Substitutions in a nanobody against a molybdopterin synthase subunit

The target was the molybdopterin synthase sulfur carrier subunit from Amphibalanus amphitrite.

Target sequence: MPAAADVTLLLFAKARELVGSPQVSVSVPTECSGAELRELLVQTYPQLATLQGTFILAVNQRYLEADESVTIRRGDEVAVIPPISGADPNRDLGRSGHRSRAADAAVDP

Starting nanobody, numbered sequentially along the chain: QVQLVESGGGLVQAEGSLRLSCLVSGDIPAAYLLGWYRQAPGKQREFVARITASGDTTYADSVRGRFTISKDNSKKTLYLQMGSLQPEDTAVYYCRLLSAASYWGQGTQVTVSS

Computed backbone of the complex, before any changes:
């Protein structure tokens, strides 16, 4: 039995410019890997192809690694975050338990 | 809405070759991934290879160089050409179409004897 989830796709910086909207509603599989989701989104929005391999995905403000499996639910937010110039904004000084977080990277549109 | 039927599994000697097929029927979306996964007894199902609608391929490290994924759009068929087979390749192989939804085939057994 197939399963899909309608989510909000949040588009930042160059991704927003290429798609032409800060967000869109999209149906995605409820279970997939980060790499699978990336490839599906680029097929759905071919404009993102110029960023393929450089943008970061996040689900509900948590970075999604390429080999990581995720469960996505209706109403979740999936963010497409192109790299920003300069220092990595999610590098936190002195906090070993504070790893990468999509919210830190996503604030730069 | 989408059905997937694998075929081509069987018993093969180590270092042998085998070609799996997966017939895809139903309403195929414009954006999708087609892929092969496998599950050995007592292990979790693992990714083997996938191909995009436009033909871009990705392989698991364990099969890169030995397996080739391809598709024939006119026949709606996904293929996995498996070469240099080893006993550790023994598994049930599943075809998957992933789009906004996920569809799985019933699986085909591949057994590699030493």

All structures and effects on binding were computational predictions, and none was measured.

1. Binder leucine 33 to phenylalanine -> predicted affinity loss. In the parent, this CDR1 leucine rested against Glu36, Glu39 and Leu40 on a target helix. The mutant could not be placed reliably on the target, possibly because a rigid aromatic ring was too bulky for that patch.

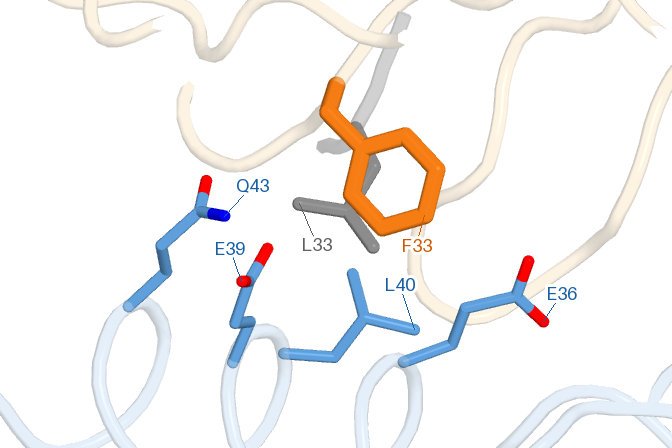
Leucine 33 to phenylalanine, with the old side chain gray, the new one orange, and target Glu36, Glu39, Leu40 and Gln43 blue. Each close-up shows one of several predicted models, with close polar atoms joined by dashes; a bond that most other predictions lack is treated as absent in the text.

2. With binder tyrosine 32 changed to methionine, the modelled complex appeared about as stable as the parent's. Both residues made a backbone hydrogen bond from CDR1 to target Gln43, which probably explained why the side chain mattered little. Tyr32 was retained.

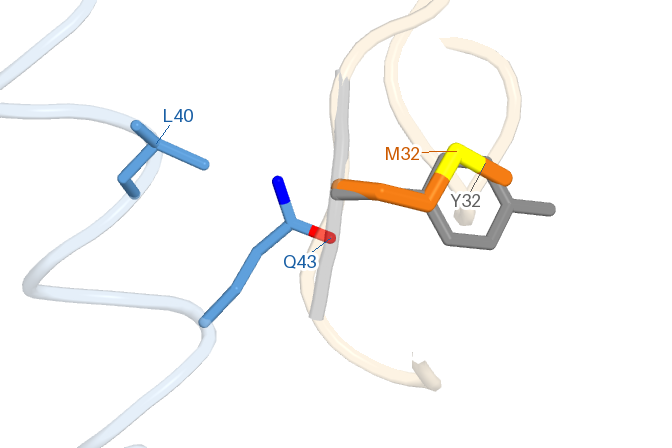
Tyrosine 32 to methionine, with target Leu40 and Gln43.

3. Relative to the parent, arginine 50 to histidine made the nanobody a poorer predicted binder. Arg50 in CDR2 had formed a salt bridge with target Glu39, and the mutant had no dependable binding mode. Histidine, shorter and mostly uncharged, was unlikely to replace that pairing.

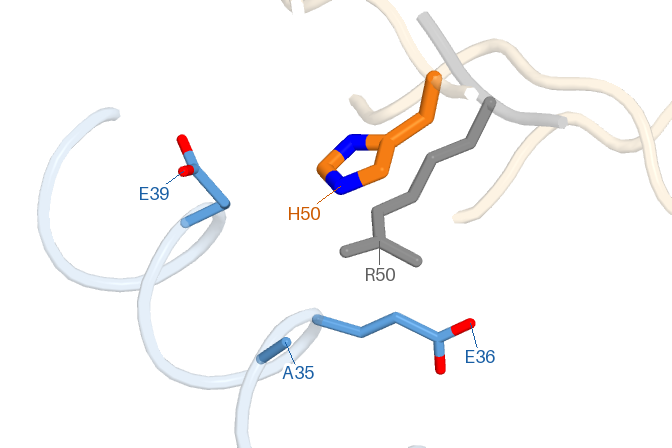
Arginine 50 to histidine, with target Ala35, Glu36 and Glu39.

4. For binder alanine 53 to glycine, the prediction in a word was worse. Ala53 in CDR2 had made a backbone hydrogen bond to target Gln43. Glycine could in principle do the same, but the mutant's placement was uncertain, perhaps because the loop became too flexible.

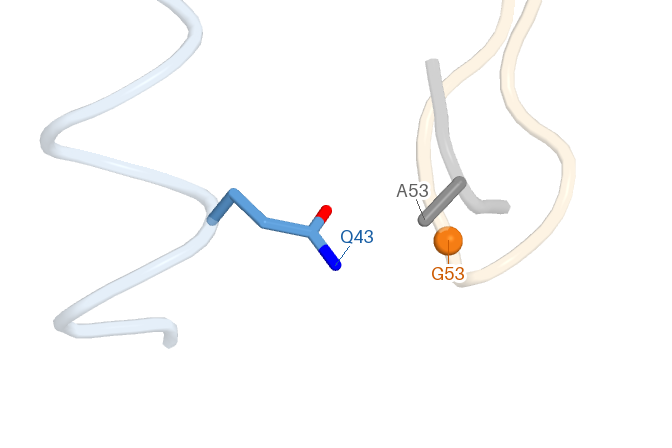
Alanine 53 to glycine, with target Gln43.

5. Binder leucine 98 to arginine -> predicted affinity loss. Leu98 in CDR3 had nestled against target Pro29, Glu36 and Leu40, and no reliable complex emerged with arginine. Despite the nearby glutamate, this spot seemed to suit a nonpolar side chain better than a long, charged one.

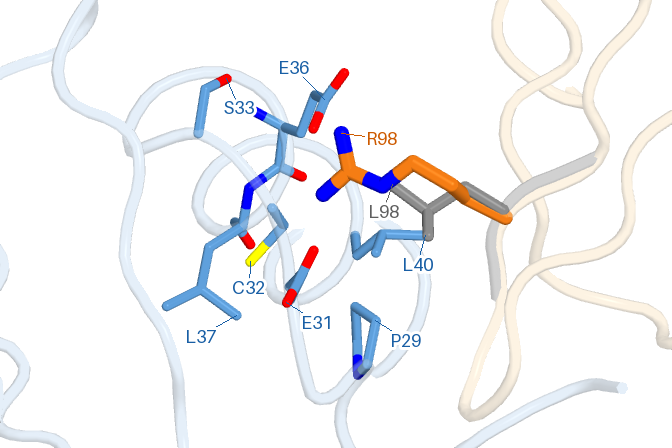
Leucine 98 to arginine, overlaid on the parent's pose, with target Pro29, Glu36 and Leu40.

6. With binder alanine 31 changed to glycine, leucine 33 to phenylalanine and threonine 52 to aspartate, the complex was predicted to be less stable than the parent's. Ala31 had leaned on target Gln43, Leu33 had covered the helix, and Thr52 had grazed target Glu39 and Gln43. The mutant's position was unresolved. Phe33 had already been unfavorable alone, and Asp52 may have added repulsion from target Glu39.

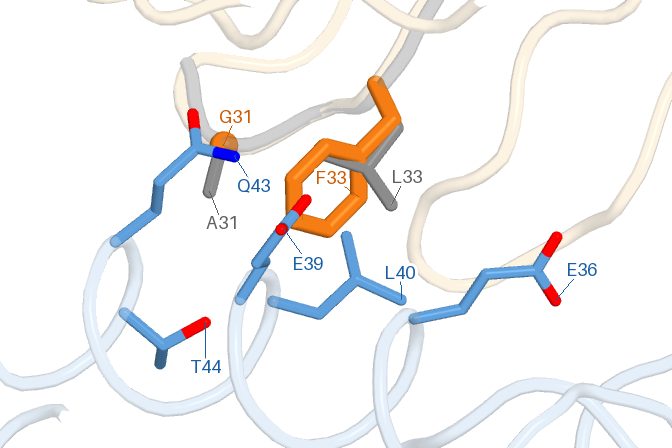
Leucine 33 to phenylalanine and alanine 31 to glycine, overlaid on the parent's pose, with target Glu36, Glu39, Leu40 and Gln43.

7. Relative to the parent, alanine 101 to glutamate made the nanobody a better predicted binder. This CDR3 position gave up packing against target Pro2 and only brushed target Ala3 and Ala4, so the contacts did not explain the gain. The mutant became the parent.

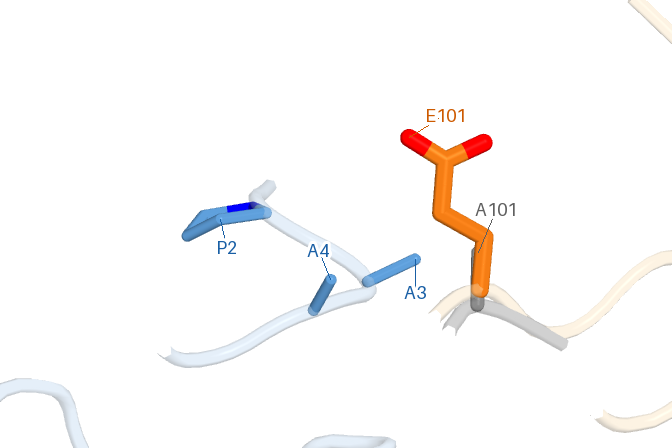
Alanine 101 to glutamate, with target Pro2, Ala3 and Ala4.

8. For binder arginine 50 to tyrosine, threonine 58 to asparagine and serine 99 to leucine, the computed verdict was much worse. Arg50 had lain against target Glu36 and paired with Glu39. Thr58 in CDR2 had only skimmed target Glu39, as Ser99 in CDR3 had target Pro29 and Leu40. No trustworthy arrangement emerged. Removing the salt bridge was a plausible cause, though the substitutions were not separated.

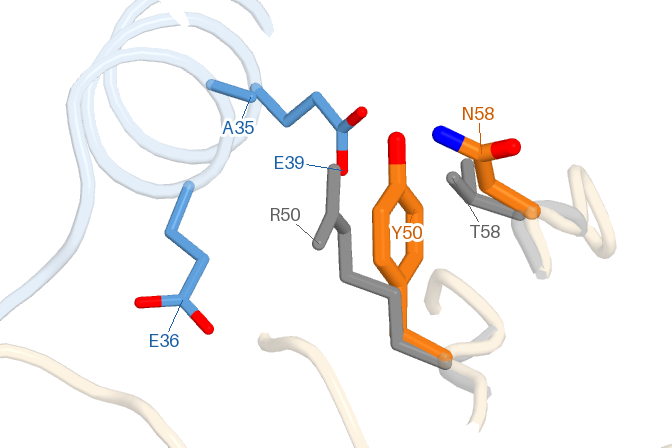
Arginine 50 to tyrosine and threonine 58 to asparagine, overlaid on the parent's pose, with target Ala35, Glu36 and Glu39.

9. Binder alanine 53 to aspartate -> large predicted affinity loss. In this parent, Ala53 made only light contact with target Gln43. The mutant could not be positioned with confidence, perhaps because aspartate brought negative charge toward an already acidic helix.

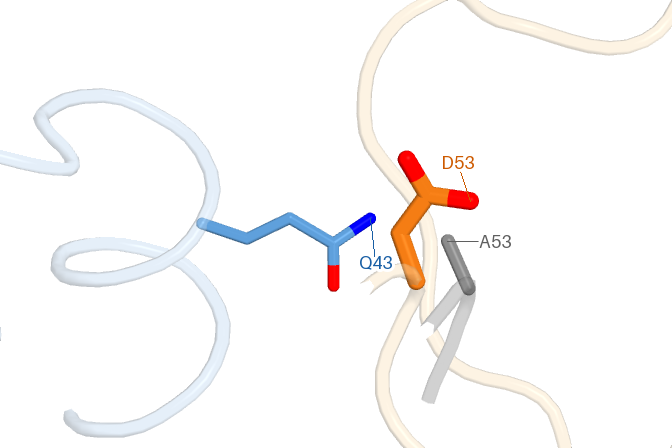
Alanine 53 to aspartate, with target Gln43.

10. With binder leucine 98 changed to proline, the complex was predicted to be far less stable than the parent's. No clear binding mode remained. Proline probably could not match leucine's reach to target Pro29, Glu36 and Leu40, and its ring may have distorted the CDR3 backbone.

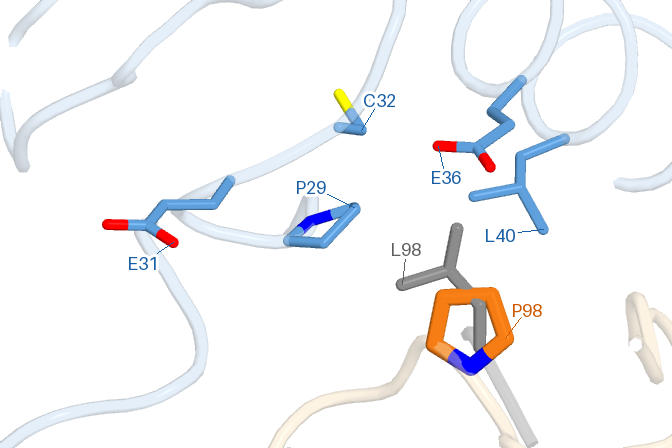
Leucine 98 to proline, overlaid on the parent's pose, with target Pro29, Glu36 and Leu40.

11. Relative to the parent, leucine 98 to valine made the nanobody a much poorer predicted binder. Its placement was again unreliable. Valine is nonpolar but shorter, and branches nearer the backbone, which suggested that packing against target Pro29 and Leu40 depended on shape as well as hydrophobicity.

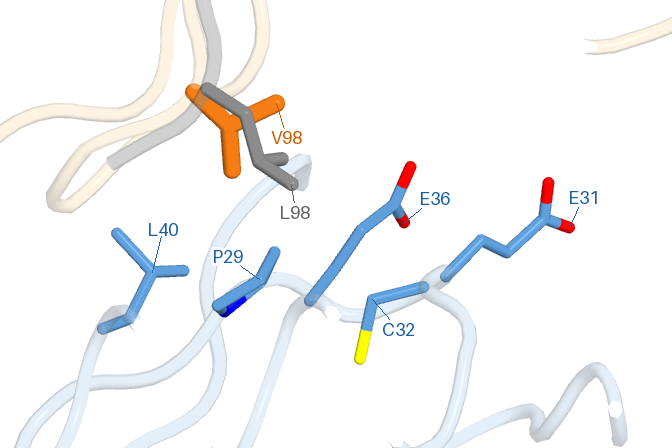
Leucine 98 to valine, overlaid on the parent's pose, with target Pro29, Glu36 and Leu40.

12. For binder leucine 33 to asparagine, alanine 53 to asparagine and leucine 98 to tryptophan, the prediction was, in short, far worse. Both leucines had pressed on target Glu36 and Leu40, while Ala53 had just reached target Gln43. The mutant found no convincing fit. Making one leucine polar and the other bulky may have spoiled their shared patch, but no single substitution could be blamed.

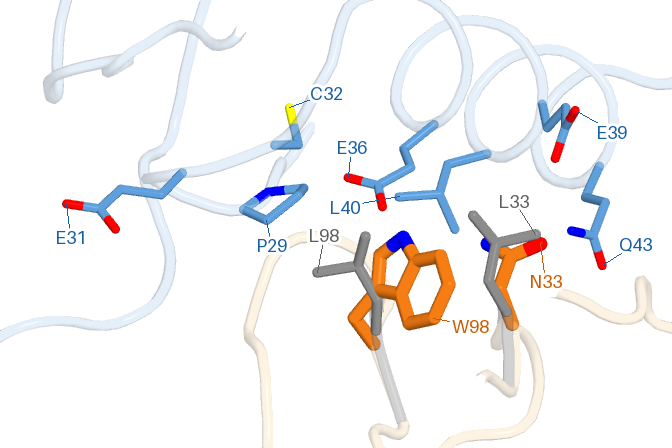
Leucine 98 to tryptophan and leucine 33 to asparagine, overlaid on the parent's pose, with target Pro29, Glu36, Glu39 and Leu40.

13. Binder serine 54 to glycine -> predicted affinity gain. Neither residue at this CDR2 position touched the target consistently, and binder Arg96 lost its hydrogen bond to the backbone of target Glu31. The contacts therefore offered no explanation, although glycine may have eased the turn of the loop. This mutant became the parent, carrying Gly54 and Glu101.

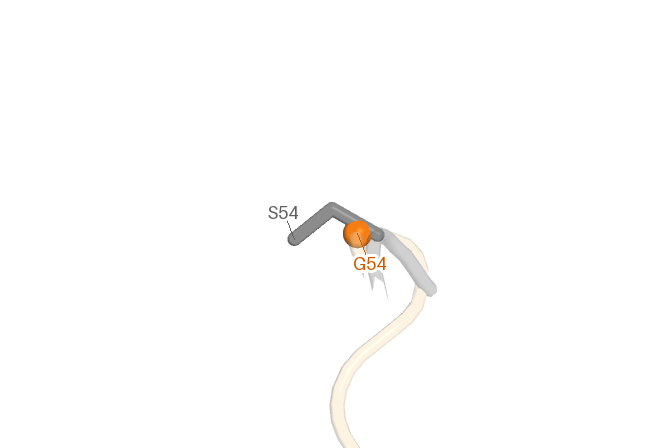
Serine 54 to glycine, with no target residue near enough to show.

14. With binder leucine 98 changed to arginine in this new background, the complex was predicted to be far less stable than the parent's. Leu98 had still sat against target Pro29, Glu36 and Leu40, and arginine again left the pose undetermined, consistent with a cost for putting charge on that patch.

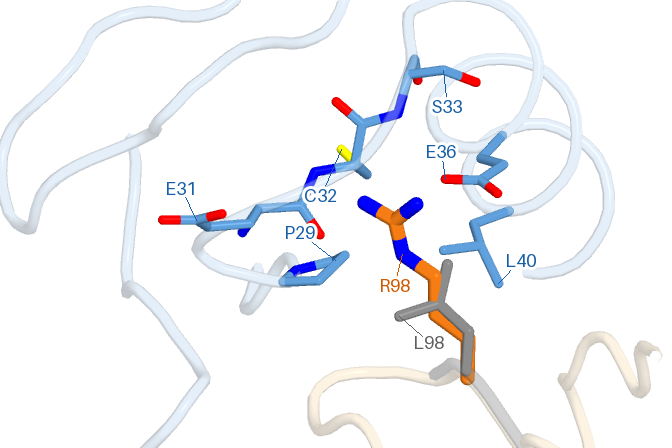
Leucine 98 to arginine, overlaid on the parent's pose, with target Pro29, Glu36 and Leu40.

15. Relative to the parent, threonine 52 to leucine, threonine 58 to tyrosine and serine 99 to leucine made the nanobody a much poorer predicted binder. The old contacts were glancing: both threonines with target Glu39, Thr52 with target Gln43, and Ser99 with target Pro29 and Leu40. No reliable complex was obtained. The larger, more hydrophobic replacements may together have crowded the rim of the interface.

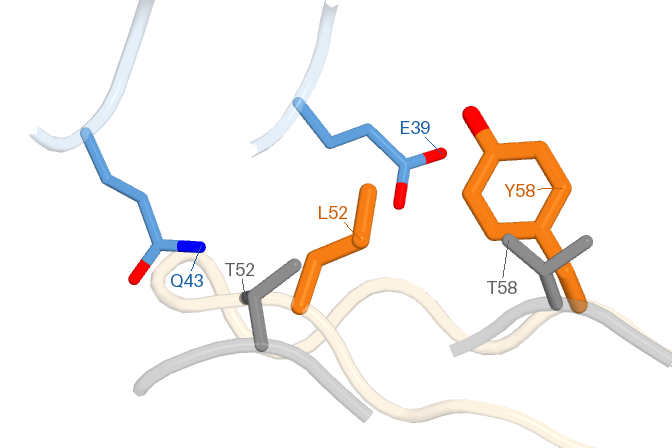
Threonine 58 to tyrosine and threonine 52 to leucine, overlaid on the parent's pose, with target Glu39 and Gln43.

16. For binder threonine 52 to asparagine, serine 102 to arginine and tyrosine 103 to tryptophan, the prediction in a word was better. Asn52 hydrogen-bonded to target Glu39, which threonine had only grazed. In CDR3, Ser102 had brushed target Ala3, whereas the longer Arg102 hydrogen-bonded to the backbone of target Glu31. Neither aromatic residue at 103 kept a steady contact. The new bonds plausibly helped, though no substitution was tested alone, and all three were carried forward.

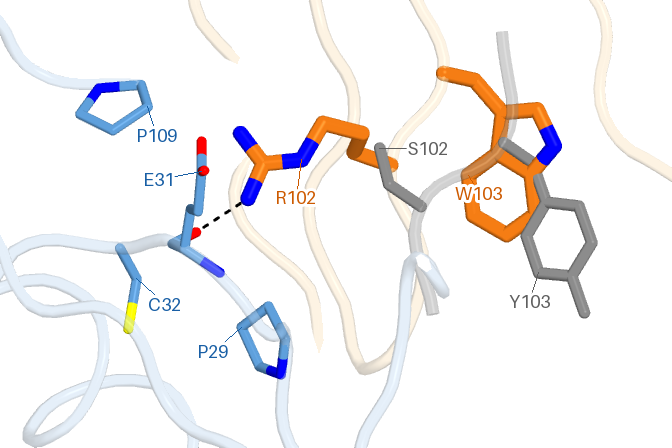
Serine 102 to arginine and tyrosine 103 to tryptophan, with target Pro29, Glu31, Cys32 and Pro109.

17. Binder alanine 53 to serine, threonine 58 to arginine and glutamate 101 to alanine -> large predicted affinity loss. Ser53 kept the backbone hydrogen bond to target Gln43 and added another. Position 58 traded a faint contact with target Glu39 for one with Pro109, and Ala101 returned to target Pro2. Meanwhile, binder Asn52 lost its bond to target Glu39. That loss and the reversal of an earlier favorable substitution may have outweighed the added bond.

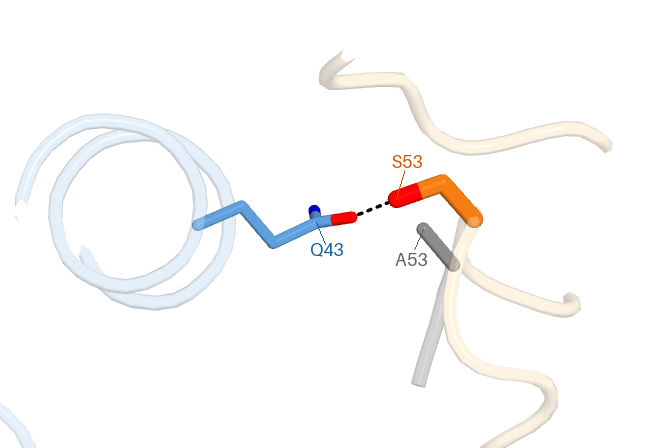
Alanine 53 to serine, with target Gln43.

18. With binder threonine 58 changed to isoleucine, leucine 98 to alanine and arginine 102 to lysine, the complex was predicted to be far less stable than the parent's. Its geometry was uncertain. Thr58 had hardly touched target Glu39, so likelier causes were alanine falling short of target Pro29 and Leu40, or lysine failing to reproduce the bond to the target Glu31 backbone.

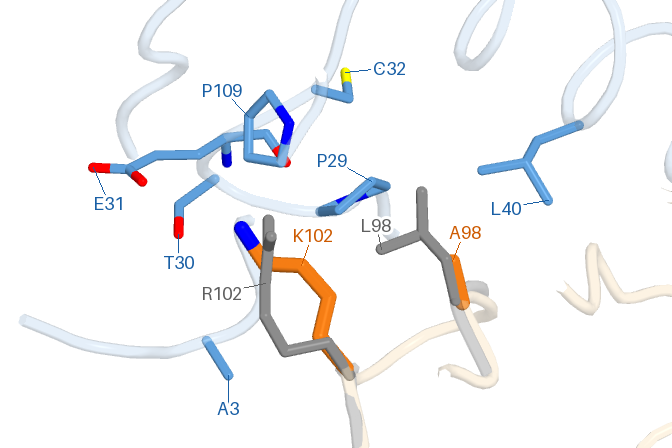
Arginine 102 to lysine and leucine 98 to alanine, overlaid on the parent's pose, with target Pro29, Glu31 and Leu40.

The best design overall was mutant 16: QVQLVESGGGLVQAEGSLRLSCLVSGDIPAAYLLGWYRQAPGKQREFVARINAGGDTTYADSVRGRFTISKDNSKKTLYLQMGSLQPEDTAVYYCRLLSAERWWGQGTQVTVSS

It carried threonine 52 to asparagine, serine 54 to glycine, alanine 101 to glutamate, serine 102 to arginine and tyrosine 103 to tryptophan. It was predicted to bind far better than the starting nanobody, with moderate confidence in the modelled interface.

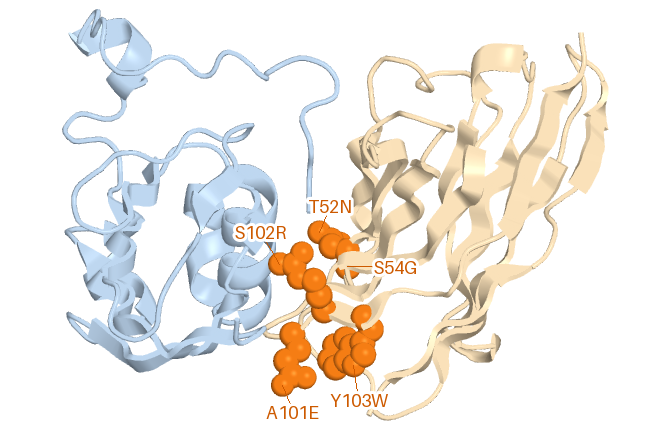
The final complex, with the target pale blue, the binder pale orange and side chains that differ from the start as orange spheres.

Against this target, the predictions favored leucines at binder positions 33 and 98, both lying against target Glu36 and Leu40, with Leu98 also reaching target Pro29. Around them, they favored positive charges and hydrogen bond donors: binder Arg50 and Asn52 for target Glu39, Arg96 for target Glu36, and Arg102 for the backbone of target Glu31. Binder positions 32 and 53 held target Gln43 through backbone hydrogen bonds, with tyrosine or methionine acceptable at 32 and alanine preferred at 53. Further packing came from binder Ala31 on target Gln43, Ala100 on target Ser27, and framework Tyr37 and Phe47 on target Asp108. Binder Gly54 and Glu101 were favored despite little or no direct contact.

The predictions argued against replacing binder Leu98, even with valine, and against phenylalanine at 33, histidine at 50, and glycine or aspartate at 53. Larger residues at 58 and 99 appeared only in unfavorable combinations, so the case for avoiding them was less certain.